The target is the ESAT-6-like protein from an unclassified Leucobacter.

Target sequence: MGQLSELASALDSGSSGISTQLANLDAQVQQLLQLWSGDAQQSYALAQAAASGSLERMRQLLHLIAVAAQEVAEQYGASDRTVAEQFV

Starting minibinder sequence: MKSLKEYLDEAKKEFKELAEDADESEEKIVESYLKEAEEDMPEDVKELFEKIKKTEKNLLKYAKELLN

Here is the predicted structure of the unmutated complex.
Amino acid sequence: MGQLSELASALDSGSSGISTQLANLDAQVQQLLQLWSGDAQQSYALAQAAASGSLERMRQLLHLIAVAAQEVAEQYGASDRTVAEQFV
Amino acid sequence: MKSLKEYLDEAKKEFKELAEDADESEEKIVESYLKEAEEDMPEDVKELFEKIKKTEKNLLKYAKELLN
């Protein structure tokens, strides 16, 4: 039970950290695209968007796993409360 | 509903596939971009590109380690 809650917390923290760094990455890419007007800019922008999209989907998966782990941890906690009430 | 283990196994498989796609995209970015634009790139553009590359590499490594 504690390990499941610790996993949820670690993945949630990790997902949040990745979200912050993806925002930084997006800002850096926007700066690059403003400074660079060469013919390859469009091809770069598409390839960069694909890489960023894969990273964002990976972040979303980490968040979804964190939510699922937390829900299971809470369900065990609610079950423990129900068992305790039977003895009161 | 799937067990947490089954859900995690499926998520790890999708995660691995996404990581491979990101690695491929990064390699293509570096190869095509540097090959075609290196000599025309101002120093501040090169510096920003290197920051972006480092950020992506570090993020991908970190994400892989979280589900290790």

All structures and outcomes here come from computation, with no laboratory measurement behind them.

Round 1. What do Phe15Trp and Glu56His do to the starting binder?

Prediction: The pair is predicted to be deleterious, so the starting design remains the reference. Binder Phe15 originally lies against target Met58, Leu61 and Leu62, while binder Glu56 hydrogen-bonds to target Gln48. The mutant cannot be placed reliably, so its contacts offer no explanation.

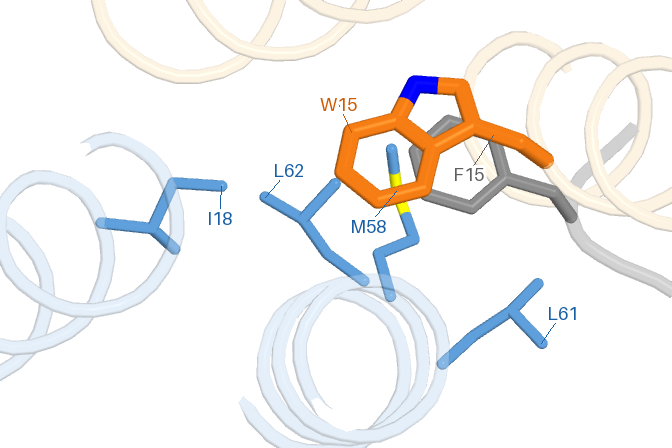
Phe15Trp beside target Ile18, Met58, Leu61 and Leu62, with the old side chain gray, the new one orange and target residues blue. These views use one predicted model apiece and draw its polar contacts as dashes; the discussion ignores those that don't recur across predictions.

Round 2. How do Leu8Ile and Leu59Ile fare?

Prediction: This design is expected to be a stronger binder and becomes the reference. Binder position 8 shifts from target Ile65 to Ala68 and Ala69, and position 59 trades target Ile18 for Leu25. Branching closer to the backbone may fit these nonpolar surfaces better, though neither mutation is tested alone.

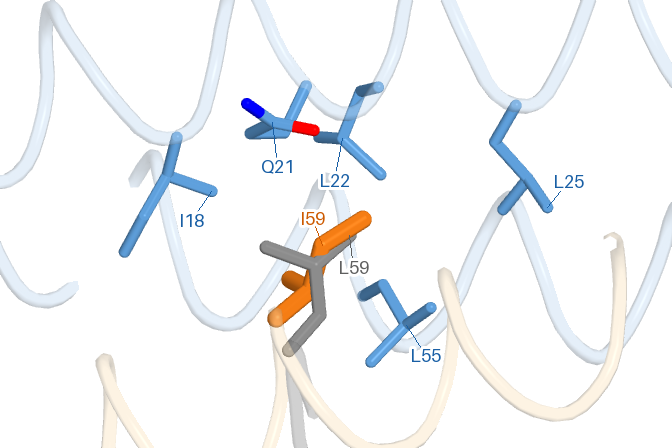
Leu59Ile among target Ile18, Gln21, Leu22, Leu25 and Leu55.

Round 3. What follows from Asp9Glu and Tyr62Arg?

Prediction: They are predicted to be neutral, and the reference stands. Binder position 9 has no lasting target contact with either side chain. At position 62, arginine keeps target Ile18 but loses Gly14, suggesting that its aliphatic stem can partly replace the ring.

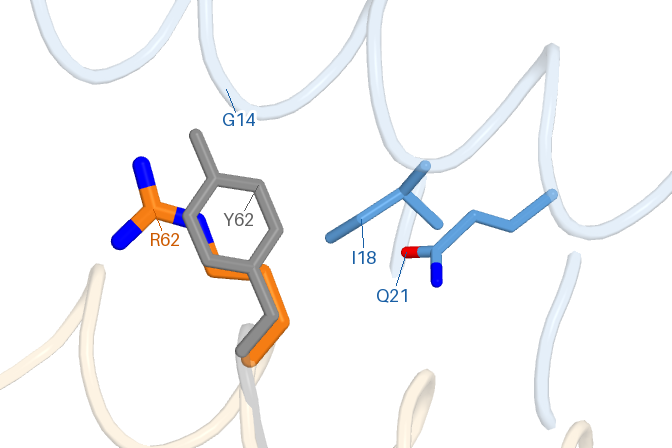
Tyr62Arg near target Gly14, Ile18 and Gln21.

Round 4. What about Ala11Tyr with Ser25Ala?

Prediction: The mutations are predicted to be beneficial, and both are kept. Binder Ala11 reaches only target Ile65, whereas tyrosine also covers Leu61 and Leu64, plausibly burying more hydrophobic surface. Binder position 25 loses a faint contact with target Ala51, although alanine may favor the helix.

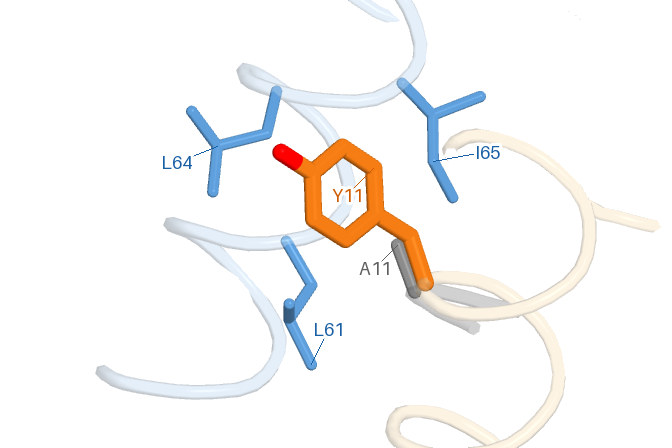
Ala11Tyr against target Leu61, Leu64 and Ile65.

Round 5. How does the binder respond to Ile8Leu and Ala19Lys?

Prediction: It is expected to be a much weaker binder, so neither is kept. Binder Leu8 leaves target Ala68 and Ala69 and only grazes Ile65. Binder Lys19 loosens alanine's contact with target Met58, perhaps because a long, charged side chain suits that nonpolar spot poorly.

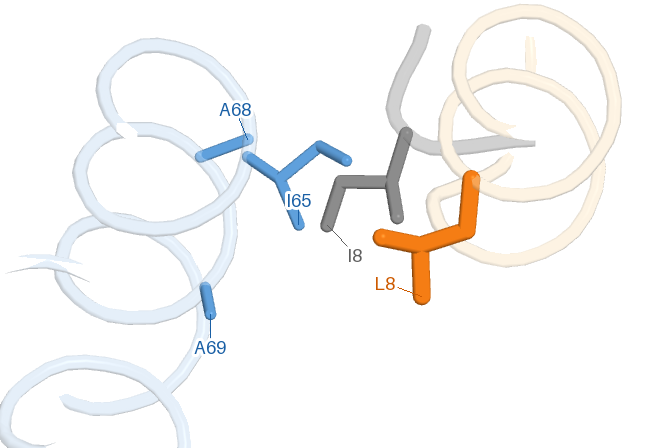
Ile8Leu near target Ile65, Ala68 and Ala69.

Round 6. What happens with Ala19Leu and Ile59Val?

Prediction: Together they are predicted to be strongly deleterious and are dropped. Binder Leu19 still meets target Met58, while binder Val59 gains target Ile18 but loses Leu22, Leu25 and Leu55. Crowding at 19 or shorter reach at 59 could be responsible.

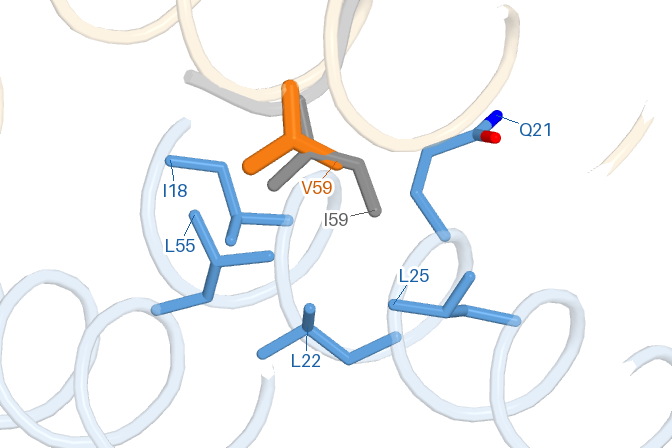
Ile59Val among target Ile18, Gln21, Leu22, Leu25 and Leu55.

Round 7. What is the effect of Leu18Thr, Val45Ala and Tyr62Phe?

Prediction: The result is expected to be a stronger binder and is the new reference. Binder Thr18 keeps target Arg57 and Met58 and adds Ser54, a partly polar setting that may suit threonine. Binder Ala45 keeps target Leu35 but gives up Leu32 and Trp36, and binder Phe62 preserves tyrosine's contacts. The credit cannot be divided among the three.

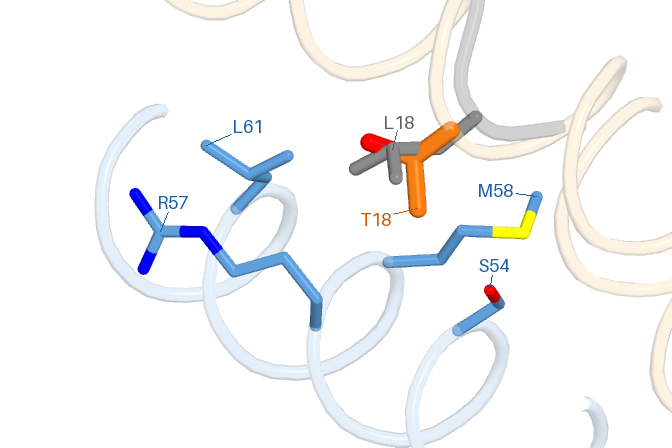
Leu18Thr beside target Ser54, Arg57, Met58 and Leu61.

Round 8. Where do Leu60Ile and Ala63Gln lead?

Prediction: They are predicted to be strongly deleterious, leaving the reference unchanged. Binder Ile60 loses target Met58. Binder Gln63 presses on target Ile18 and Met58, which alanine only brushes, and hydrogen-bonds to the backbone of target Leu55. That bond may not repay the burial of a larger, polar group.

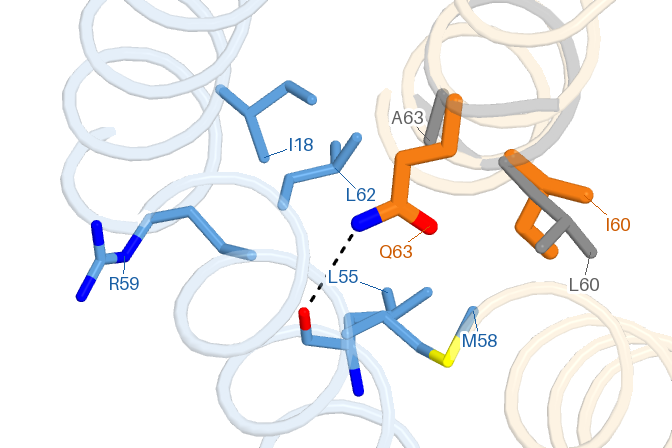
Ala63Gln and Leu60Ile near target Ile18, Leu55, Met58 and Leu62.

Round 9. How do Thr18Trp and Thr55Leu compare with the reference?

Prediction: A much weaker binder is expected, and both are discarded. Binder Trp18 adds target Leu55 and Leu61, but binder Tyr11 loses that same Leu61, hinting at displacement by the bulky ring. Leucine at binder position 55 also forfeits threonine's hydrogen bond to target Gln28.

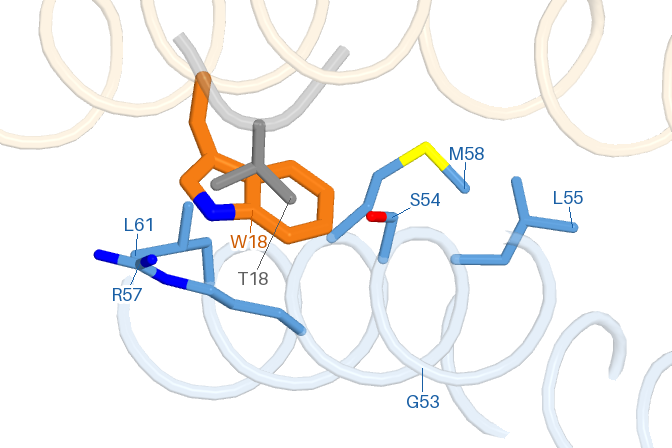
Thr18Trp against target Ser54, Leu55, Arg57, Met58 and Leu61.

Round 10. What comes of Lys5Gly and Leu48Ile?

Prediction: The pair is predicted to be neutral and is not adopted. Binder Gly5 loses lysine's contact with target Phe87, apparently at little cost. Binder Ile48 meets target Gln28, Gln31 and Leu32 just as the equally sized leucine does.

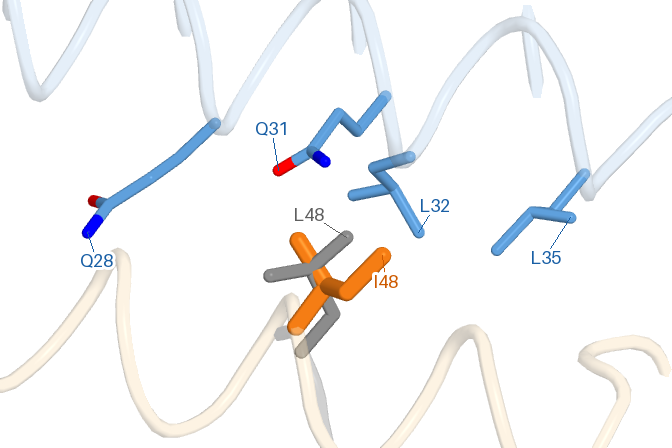
Leu48Ile beside target Gln28, Gln31, Leu32 and Leu35.

Round 11. What do Ala37Tyr and Leu66Tyr do?

Prediction: Binding is expected to stay about the same, so the reference holds. Binder Tyr37 extends beyond target Trp36 to Ala40, Ser43 and Tyr44. Binder Tyr66 adds target Leu11 and Leu62, while binder Phe62 loses target Gly14. The contacts do not explain why broader coverage brings no gain.

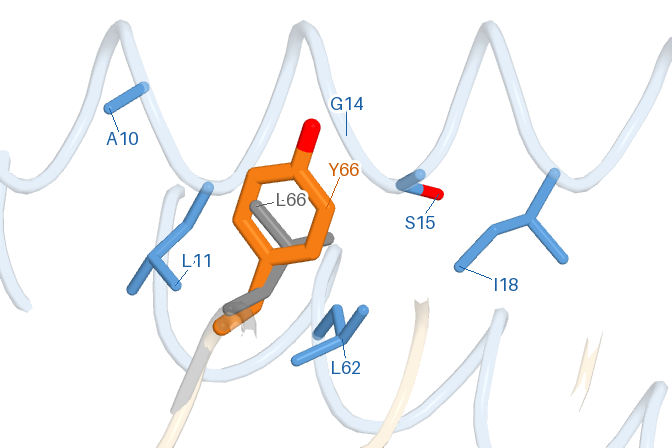
Leu66Tyr near target Leu11, Gly14, Ile18 and Leu62.

Round 12. How does Phe15Gly with Ala22Tyr turn out?

Prediction: This combination is predicted to be strongly deleterious and is set aside. Binder Gly15 scarcely reaches the hydrophobic patch that phenylalanine covers, and glycine may also destabilize the helix. Binder Tyr22 rests on target Ala51, Ser54 and Leu55, but could crowd a place where alanine makes only light contact.

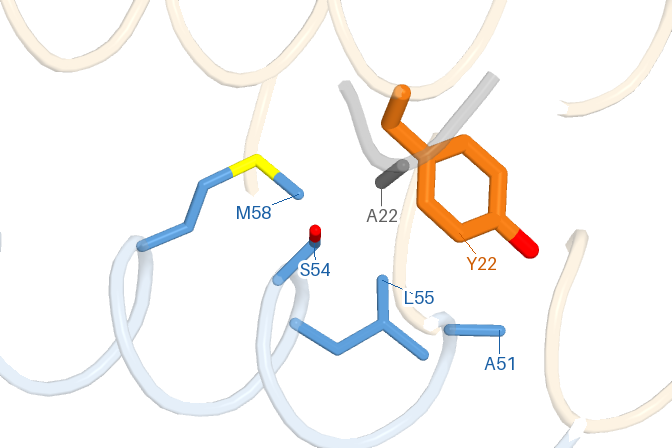
Ala22Tyr beside target Ala51, Ser54, Leu55 and Met58.

Round 13. What results from Phe15Ile, Phe49Leu and Leu60Trp?

Prediction: The design is expected to be a much weaker binder, so the reference stays. All three positions keep their partners, and binder Trp60 adds target Ser54. However, binder Thr18 and Ala19 lose target Met58, suggesting that the redistributed bulk disturbs the central fit.

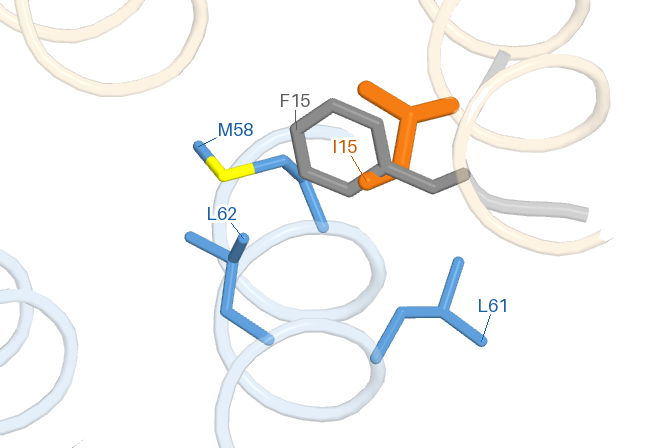
Phe15Ile against target Met58, Leu61 and Leu62.

Round 14. What about Glu26Leu and Glu56Asn?

Prediction: These are predicted to be beneficial and enter the reference. Binder Leu26 skims target Ala51, where glutamate has no stable contact. Binder Asn56 loses target Leu55 but retains Leu25 and the hydrogen bond to Gln48. Removing negative charges near an uncharged surface may help, as may new contacts elsewhere, such as binder Glu36 with target Trp36.

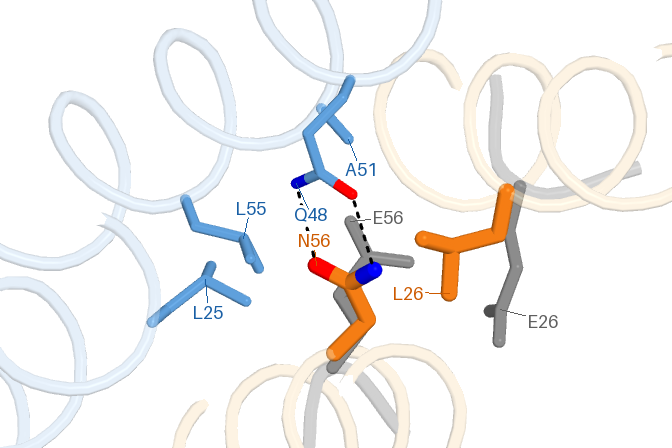
Glu56Asn and Glu26Leu near target Leu25, Gln48, Ala51 and Leu55.

Round 15. How do Tyr11Phe, Lys12Leu and Ile59Gln fare?

Prediction: The set is predicted to be neutral and is not kept. Binder Phe11 preserves tyrosine's contacts, suggesting that the hydroxyl is dispensable. Binder Leu12 sits more firmly on target Ile65, possibly offsetting the loss of target Leu22 and Leu55 by binder Gln59.

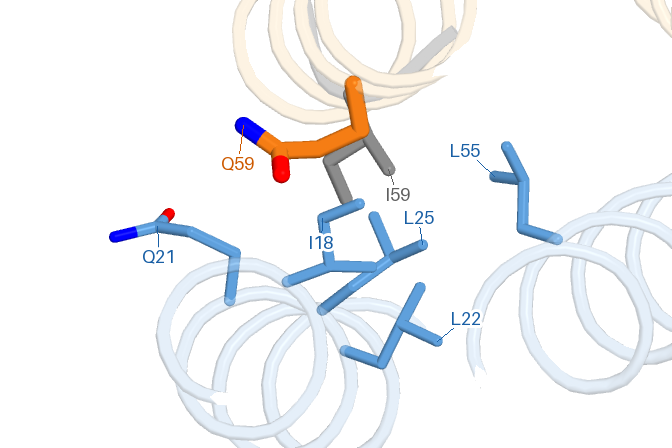
Ile59Gln among target Ile18, Gln21, Leu22, Leu25 and Leu55.

Round 16. What follows from Glu24Lys and Leu60Ile?

Prediction: A comparable binder is expected, and the reference remains. Binder position 24 makes no persistent target contact, and binder Ile60 again loses target Met58. Tolerance of that loss here points toward Ala63Gln as the problem in round 8, although the backgrounds differ.

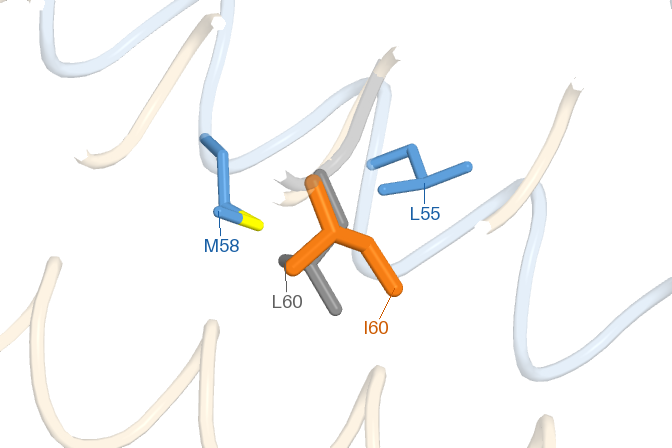
Leu60Ile beside target Leu55 and Met58.

Round 17. What is the effect of Tyr33Leu, Asp40Leu and Leu67Lys?

Prediction: They are predicted to be strongly deleterious, and none is retained. Binder position 33 loses target Trp36, and loop position 40 loses a glancing contact with target Ser37. Binder Lys67 keeps target Leu62 but gives up Leu11 and Ile65. Lost aromatic packing and a charge beside hydrophobic residues are both plausible causes.

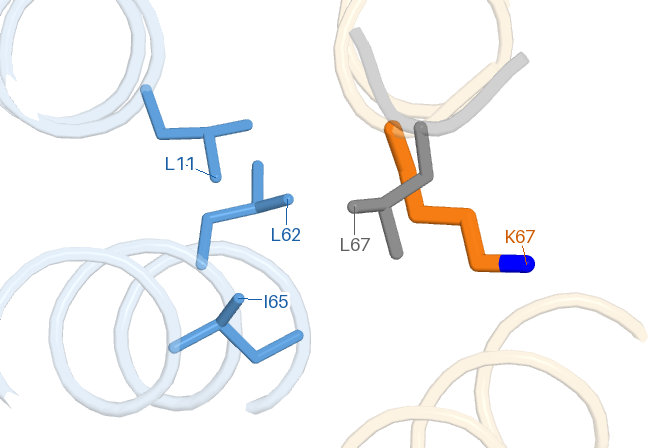
Leu67Lys near target Leu11, Leu62 and Ile65.

Round 18. What happens with Ala25Leu and Ala45Leu?

Prediction: The effect is predicted to be neutral, so both alanines stay. Binder Leu25 meets the same target Ala50 and Ala51, while binder Leu45 adds target Leu32 and Trp36. Binder Phe49 loses target Leu32, so the extra bulk may merely redistribute packing.

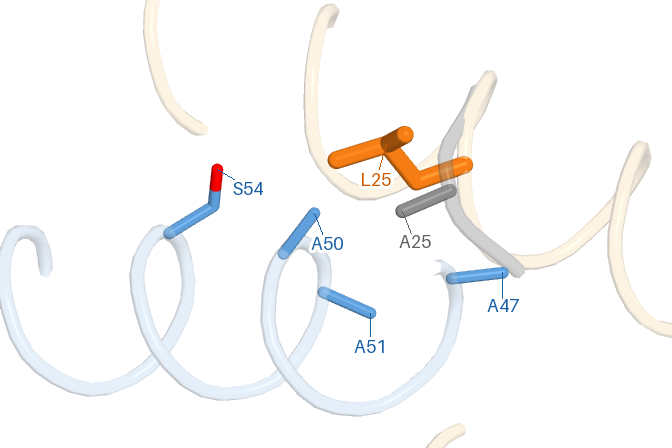
Ala25Leu beside target Ala47, Ala50, Ala51 and Ser54.

Round 19. How does the binder respond to Phe15Leu and Ile29Leu?

Prediction: It is expected to be a weaker binder, and the reference stands. Both positions keep their partners, but binder Leu4 loses target Ala68 and binder Ser32 loses target Ser43 and Tyr44. Side-chain shape may therefore affect how the whole helix sits.

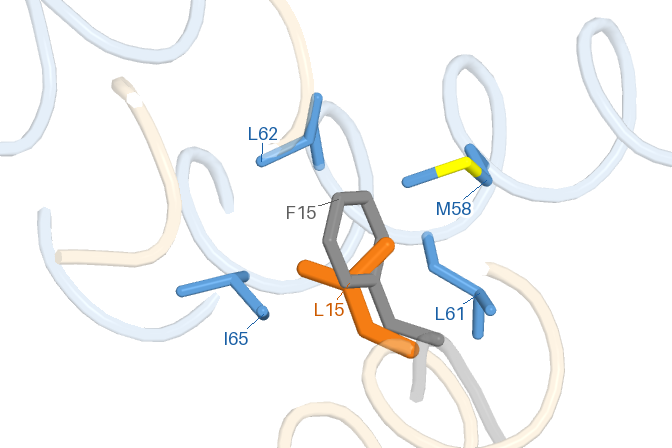
Phe15Leu against target Met58, Leu61, Leu62 and Ile65.

The best design overall is the reference from round 14, expected to be a much stronger binder than the start. It carries Leu8Ile, Ala11Tyr, Leu18Thr, Ser25Ala, Glu26Leu, Val45Ala, Glu56Asn, Leu59Ile and Tyr62Phe, and its interface is modelled with confidence.

Final sequence: MKSLKEYIDEYKKEFKETAEDADEALEKIVESYLKEAEEDMPEDAKELFEKIKKTNKNILKFAKELLN

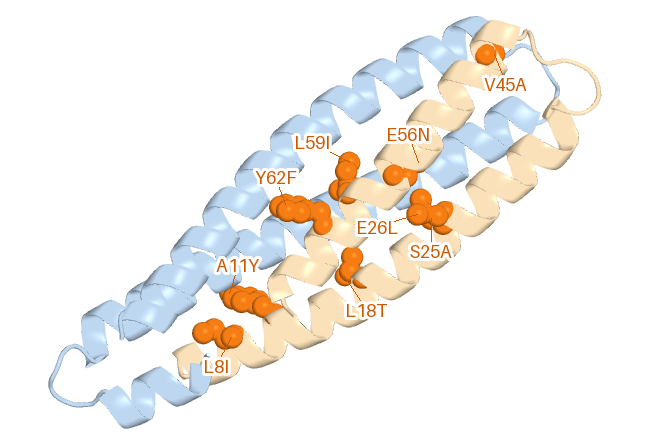
The final complex, with the target pale blue, the binder pale orange and side chains that differ from the start as orange spheres.

Against this target, the predictions favor two helices presenting a closely fitted, mostly hydrophobic face. Because mutations come in groups, preferences at single positions are inferences. On the binder's first helix, they favor isoleucine at 8 near target Ala68, an aromatic ring at 11 over target Leu61, Leu64 and Ile65, and phenylalanine at 15 on target Met58, Leu61 and Leu62. Every design replacing that phenylalanine is predicted to bind more weakly. Binder Tyr33 covers target Trp36, and on the second helix, Ile59, Phe62 and Leu67 meet target Leu22, Ile18 and Leu11, respectively.

The favored polar residues have specific partners. Binder Glu14 forms a salt bridge with target Arg57, binder Thr18 lies by target Ser54, and binder Thr55 and Asn56 hydrogen-bond to target Gln28 and Gln48, respectively. Extra bulk at binder positions 25, 37, 45 and 66 appears tolerated but unrewarded. Around target Met58, the predictions favor keeping binder positions 18, 19, 22 and 63 small, and they argue against placing a charge at 19 or 67.